Interviewer: The target is a 3-hydroxyisobutyrate dehydrogenase-like NAD-binding domain-containing protein from Halomonadaceae.

Target sequence: MTRMTALLDAICTQHLHVGDAGCGHAAALASDYLHAAHLITTAEAVAMAYRAGVTPQACIDAINLGAGRSAVSEVNFPRWVLPGRYDSGISTGQLRRDLRLARSFVTTLNLPEGLMKAVFERCQPPELCPADEDDLHHLCDRWLSRVPAQLRPPRLTETRAPGS

Starting nanobody, numbered sequentially along the chain: QVQLVESGGSLVQPGGSLRLSCAASGRTSSLYAVGWFRQAPGKEREFVAAISWSGSYTNYADSAKGRFTLSRDNTKNTVYLQMNSLKPDDTAVYYCAAQEKKGAYWNEDMYDYWGQGTQVTVSS

Modelled complex:
Amino acid sequence: MTRMTALLDAICTQHLHVGDAGCGHAAALASDYLHAAHLITTAEAVAMAYRAGVTPQACIDAINLGAGRSAVSEVNFPRWVLPGRYDSGISTGQLRRDLRLARSFVTTLNLPEGLMKAVFERCQPPELCPADEDDLHHLCDRWLSRVPAQLRPPRLTETRAPGS
Amino acid sequence: QVQLVESGGSLVQPGGSLRLSCAASGRTSSLYAVGWFRQAPGKEREFVAAISWSGSYTNYADSAKGRFTLSRDNTKNTVYLQMNSLKPDDTAVYYCAAQEKKGAYWNEDMYDYWGQGTQVTVSS
């Protein structure tokens, strides 16, 4: 029991009660940071692979077989990003707020910001430019809108006729 | 339902400018975004640019960035595409399209309403 008691003390002691965040909030901020980072970096990787001749679907399938997989590559890309359906119910503004809190928390803990600063800046206007009320998957548009339609795999169902 | 009418397509010389308009009518309060697509003869239709219906977010294809500008006139339910520094490669039929469902602005499958198209010709 001595090892478990020491672990519980480390999780729930004064370090976890500094500022506005408790144990559960600190873990949520860490998770939110990783989700933002994975969203951006997975979009970059998919665009890179597409320019090299790999379809976005094939790239995601390959990522999901290896060490680069995440909830973003396994859920967000197949569910929302690859189909282009941005109806997840999660706003860009919510992500921006949580990243701002995570940066403040890192500063309070006397940790270097490192890559978190770059992730935060990629999520801010004007660089990525989705509005706070827009679905967070619009953050991927910077990379995915740079793939010309002629180079994207065609969808076999071209059911939406152009007005003419 | 929503109807879209493009206007402003014409013949221009290389280096010239042109402004396209897309007037939306009907139940426009349901719109999420308006986009511009173009199709040159013998090519696939491609994304050009899009603007959220609120006007707060724009997205541009690489071929348009730096030369084309979107804006919206909230009082007229009209979206404008200002095209500067036109090149022969910009010759195409330009289509206005609108989304009701929330989707990626570059994804033509997410656009529910389409205009008839307006011809832009840039002669060398």

Designer: All structures and binding effects here come from computation rather than measurement.

Interviewer: The first mutant combines p.Tyr57Glu and p.Asn59Ser in the binder's CDR2. How does it fare?

Designer: It ranks worse than the starting design, which remains the parent. The binder's Tyr57 lies against target Cys129, Pro130 and His138 and hydrogen-bonds to Asp141, while Asn59 hydrogen-bonds to target Ser145. The mutant has no reliable pose. Glutamate may be repelled by Asp141, but the two substitutions cannot be separated.

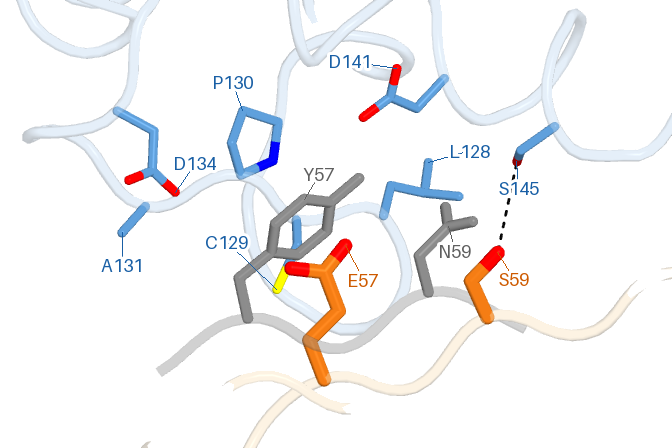
Substitutions p.Tyr57Glu and p.Asn59Ser near target Pro130, Asp141 and Ser145, with old side chains gray, new ones orange and target residues blue. Only one of the repeated predictions is pictured each time, with dashes for its possible hydrogen bonds; the discussion ignores those that don't recur across predictions.

Interviewer: What about p.Tyr105Leu, in CDR3?

Designer: That is a predicted gain, and it becomes the parent. Leucine rests on target His138 as tyrosine does, so an aromatic ring seems unnecessary here. Elsewhere, binder Tyr32 gains a hydrogen bond to target Asp134, and binder Lys102 loses its backbone bond to target Tyr86. The smaller side chain may let the loops settle differently.

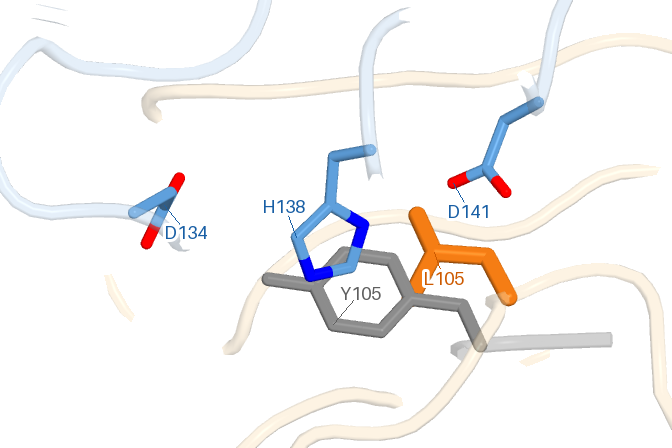
Substitution p.Tyr105Leu with target Asp134, His138 and Asp141.

Interviewer: Next come p.Ser56Arg in CDR2 and p.Asn107Arg in CDR3.

Designer: Together they rank better, and both are carried forward. Binder position 56 goes from grazing target Cys129 and Ala131 to grazing Cys129 and Glu133, whose charge could suit arginine. At 107, the hydrogen bond moves from the backbone of target Pro83 to that of Leu82. The binder's Leu105 backbone gains a bond to target Asp141, while its Asp109 loses a salt bridge to target Arg155. Neither arginine can take the credit alone.

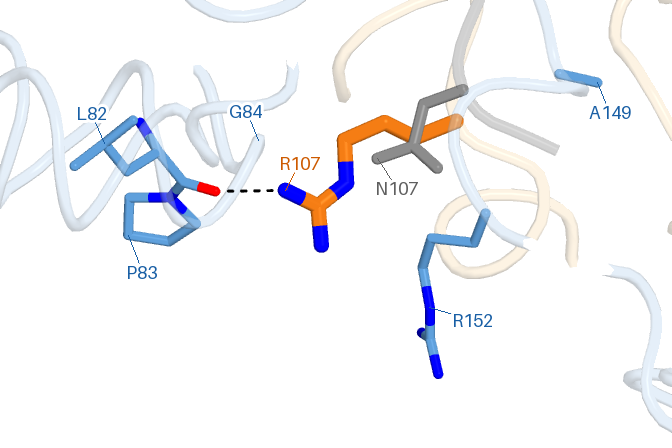
Substitution p.Asn107Arg beside target Leu82, Pro83 and Gly84.

Interviewer: And p.Arg56Leu with p.Lys102Ile, in CDR3?

Designer: The pair is predicted to bind far worse, with no dependable pose. In the parent, Arg56 only brushes target Cys129 and Glu133, and Lys102 only brushes target Tyr86 and His138. Such light contacts don't explain the drop, though removing positive charge near an acidic stretch of the target may contribute.

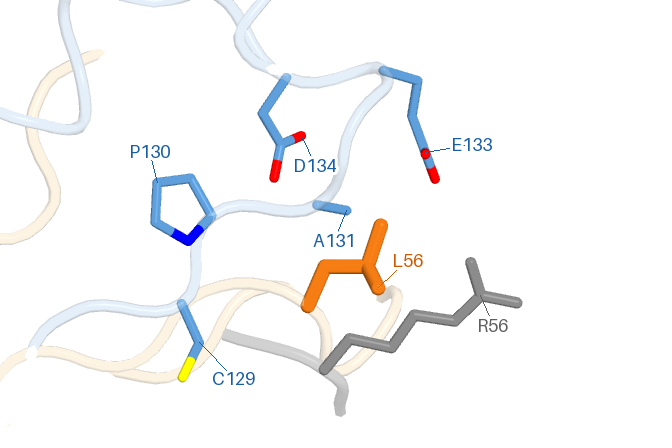
Substitution p.Arg56Leu laid onto the parent's pose, near target Cys129, Glu133 and Asp134.

Interviewer: What does p.Trp106Arg do in CDR3?

Designer: It brings a large predicted loss. The binder's tryptophan lies across Asp141, Leu144 and Ser145 on a target helix, and with arginine no convincing pose emerges. Arginine could in principle pair with Asp141, so I infer that the broad, largely nonpolar ring matters more than a complementary charge.

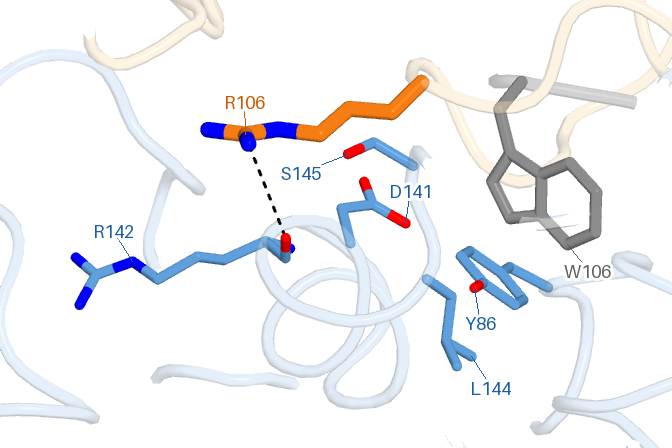
Substitution p.Trp106Arg with target Asp141, Leu144 and Ser145.

Interviewer: Suppose p.Trp106Arg comes with p.Gly103Glu, in the same loop.

Designer: That also ranks far worse than the parent, and its placement is uncertain. Binder Gly103 normally sits just within reach of target Gly84, Tyr86 and His138. Glutamate might crowd them, but replacing Trp106 is damaging enough by itself, so this says little about position 103.

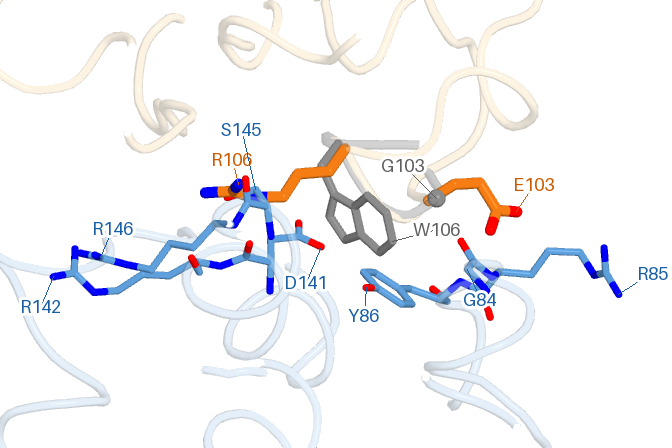
Substitutions p.Trp106Arg and p.Gly103Glu laid onto the parent's pose, near target Gly84, Tyr86, Asp141 and Ser145.

Interviewer: How about p.Tyr32Glu in CDR1, together with p.Lys102Tyr?

Designer: The predicted loss is large, and no pose can be trusted. The parent's Tyr32 leans on target His138 and hydrogen-bonds to it and to Asp134. Glutamate would remove the ring and bring like charges together, a plausible cause. Lys102 meets target Tyr86 and His138 only lightly, but its replacement may contribute too.

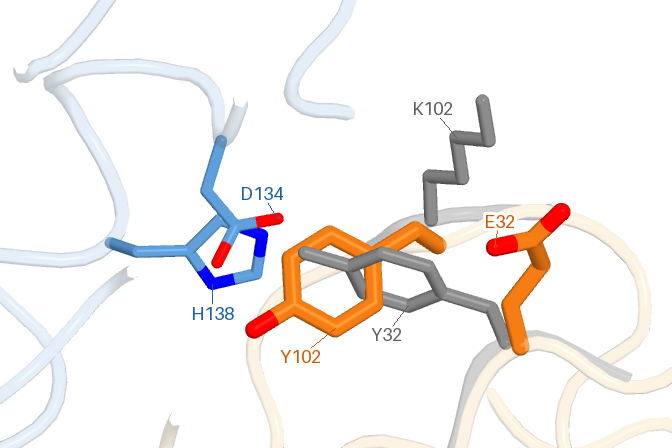
Substitutions p.Lys102Tyr and p.Tyr32Glu laid onto the parent's pose, with target Asp134 and His138.

Interviewer: What happens with p.Tyr57Leu and p.Leu105His?

Designer: This mutant ranks worse. Binder Leu57 still covers target Cys129, Pro130 and His138, but lacks tyrosine's contact with Leu128 and its hydrogen bonds to Asp141 and the His138 backbone. Binder His105 stays against His138 without the backbone bond to Asp141. The binder's Tyr32 also loses its bond to Asp134, and Asn59 its packing against Asp141. Thinner hydrogen bonding may explain the result, with either substitution potentially responsible.

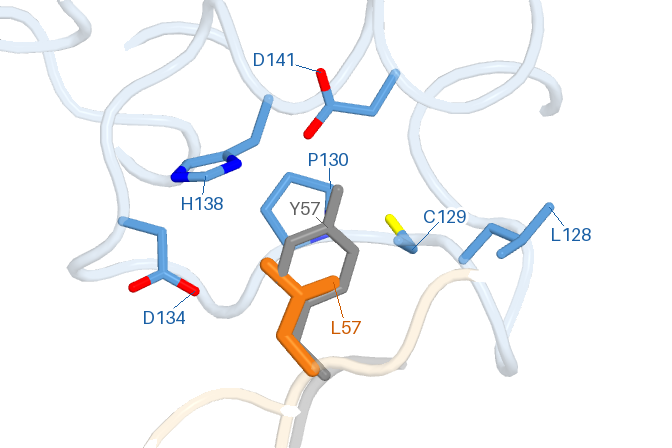
Substitution p.Tyr57Leu among target Leu128, Cys129, Pro130, His138 and Asp141.

Interviewer: And p.Ala104Thr alone, in CDR3?

Designer: It is predicted to bind far worse. The binder's Ala104 nestles against target Tyr86 and makes a backbone-to-backbone hydrogen bond with Gly84. With threonine, the nanobody has no well-defined placement. Backbones this close probably leave little room for a branched side chain.

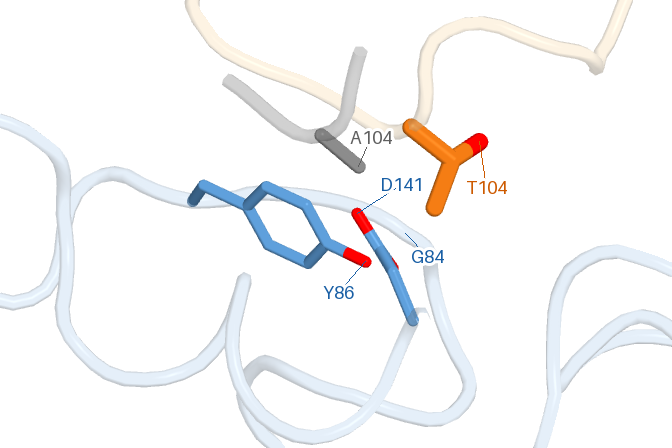
Substitution p.Ala104Thr beside target Gly84 and Tyr86.

Interviewer: What if it is p.Ala104Ser, paired with p.Trp106Arg?

Designer: Again the ranking is far worse, with no credible pose. Both the alanine's fit against target Gly84 and Tyr86 and the tryptophan's cover of the helix are at stake. Since p.Trp106Arg alone does comparable harm, whether serine is tolerated stays open.

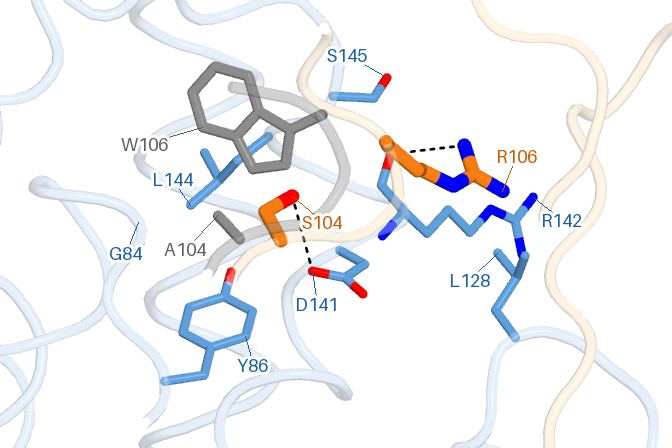
Substitutions p.Trp106Arg and p.Ala104Ser with target Gly84, Tyr86, Asp141, Leu144 and Ser145.

Interviewer: Then there is p.Tyr32Ser with p.Gly103Ser.

Designer: That gives a large predicted loss and an unresolved pose. Serine keeps a hydroxyl at binder position 32, but is probably too short to reproduce tyrosine's bonds to target Asp134 and His138. At 103, it could restrict a backbone shape that glycine allows beside target Gly84 and Tyr86. Either could account for the loss.

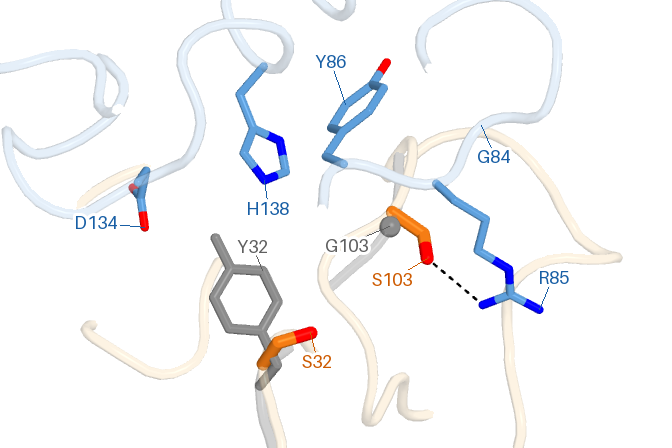
Substitutions p.Gly103Ser and p.Tyr32Ser near target Gly84, Tyr86, Asp134 and His138.

Interviewer: How does p.Asn59Ala compare with the parent?

Designer: It ranks worse. The binder's asparagine rests against target Asp141 and hydrogen-bonds to Ser145, whereas alanine hardly reaches Ser145. Binder Tyr57 also loses touch with target Leu128, although Arg107 gains a bond to the target's Pro83 backbone. The short side chain seems to leave part of the helix uncovered.

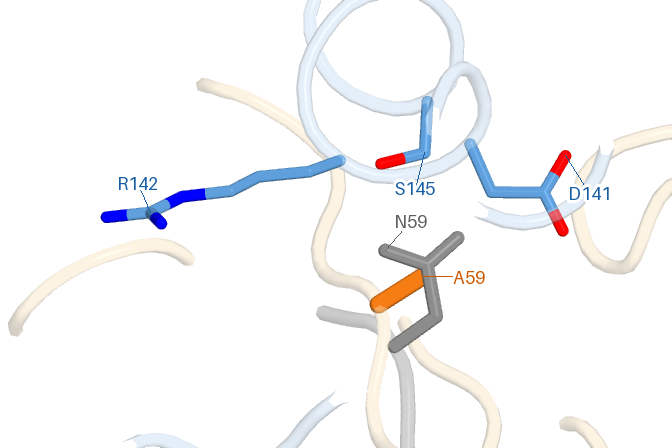
Substitution p.Asn59Ala facing target Asp141, Arg142 and Ser145.

Interviewer: And p.Asn59Phe, at the same position?

Designer: Phenylalanine is predicted to bind better and joins the parent. It gives up the hydrogen bond but spreads over target Asp141, Arg142 and Ser145. Taken with alanine, this suggests that covering the helix matters more than bonding to Ser145. Elsewhere, the binder's Lys101 backbone gains a bond to target Arg85, Phe47 leaves target Ser145, and Tyr57 loses its contacts with target Leu128 and the His138 backbone.

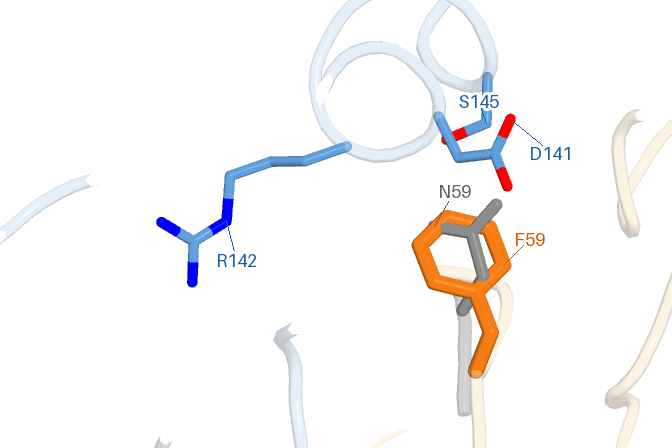
Substitution p.Asn59Phe facing target Asp141, Arg142 and Ser145.

Interviewer: What about p.Phe59Tyr with p.Ala104Asp?

Designer: They rank far worse, leaving no reliable pose. Tyrosine adds a hydroxyl to the ring lying on target Asp141, Arg142 and Ser145, while aspartate puts bulk and charge beside target Gly84 and Tyr86. The threonine result makes me suspect position 104, but tyrosine is not tested alone.

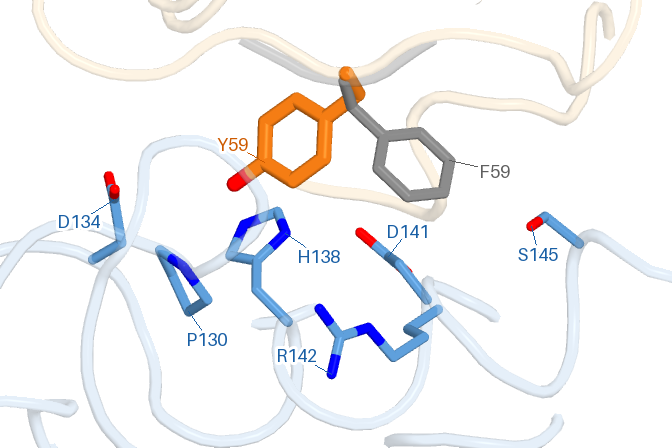
Substitution p.Phe59Tyr laid onto the parent's pose, near target Asp141, Arg142 and Ser145.

Interviewer: Take p.Ser52Arg in CDR2 with p.Met110Leu in CDR3.

Designer: This is a predicted gain, and the parent takes both. Binder Ser52 has no consistent target contact, whereas arginine lies against target Asp134 and forms a salt bridge with it. Leu110 keeps methionine's contact with target Gly84 but not with Arg85. The binder's Tyr57 and Arg107 gain bonds to target Asp141 and the Pro83 backbone, respectively, while Tyr32 and Lys101 lose theirs to Asp134 and Arg85. The salt bridge is an appealing explanation, though it is not isolated.

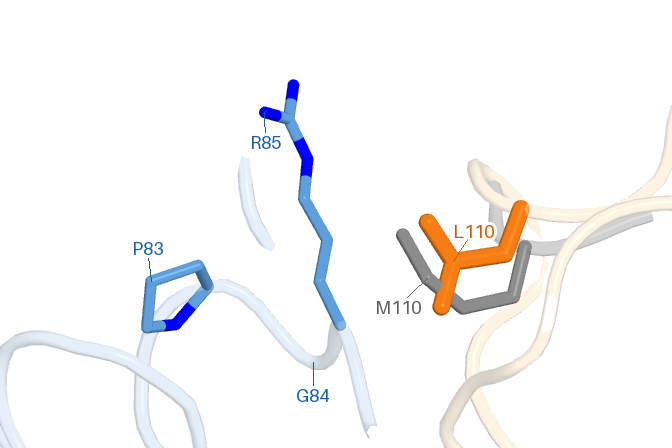
Substitution p.Met110Leu beside target Pro83, Gly84 and Arg85.

Interviewer: What does p.Trp106Lys do?

Designer: It is predicted to bind far worse. In the parent, tryptophan hydrogen-bonds to target Asp141 and covers Asp141, Leu144 and Ser145. Lysine keeps only Ser145, and the nanobody shifts: its Phe59 comes off Ser145, and its framework Asp62 loses a salt bridge to target Arg146. As with arginine, a flexible, charged chain appears unable to replace the ring as an anchor.

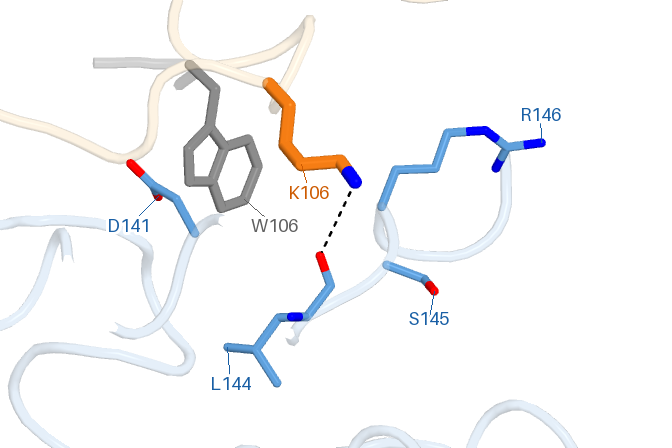
Substitution p.Trp106Lys with target Asp141, Leu144, Ser145 and Arg146.

Interviewer: Which design comes out best overall?

Designer: The one carrying p.Ser52Arg, p.Ser56Arg, p.Asn59Phe, p.Tyr105Leu, p.Asn107Arg and p.Met110Leu. It ranks far better than the start, and its interface is predicted with confidence.

Final sequence: QVQLVESGGSLVQPGGSLRLSCAASGRTSSLYAVGWFRQAPGKEREFVAAIRWSGRYTFYADSAKGRFTLSRDNTKNTVYLQMNSLKPDDTAVYYCAAQEKKGALWREDLYDYWGQGTQVTVSS

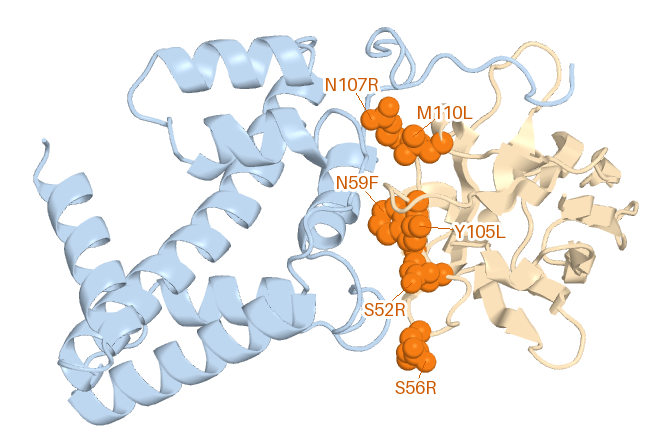
The whole final complex, with the target pale blue, the binder pale orange and side chains that differ from the start as orange spheres.

Interviewer: So what does this target want from a binder?

Designer: The predictions favor broad side chains on the target helix from His138 to Ser145. Single substitutions support tryptophan at binder position 106, phenylalanine at 59 and leucine at 105. Tyr32 and Tyr57 combine packing with hydrogen bonds and look worth keeping, though they are only ever replaced in pairs of substitutions.

Against the target loop from Leu82 to Tyr86, the predictions favor a close backbone fit, with small Ala104 and with Arg107 bonding to the target's main chain. Charge pairing appears useful too: in the final model, binder Arg52 meets target Asp134, Arg56 meets Glu133, and Asp62 meets Arg146, though none is tested alone.

The predictions argue against arginine or lysine at 106, threonine at 104 and alanine at 59. More tentatively, they discourage glutamate at 32 or 57, where it would face the target's own acidic side chains.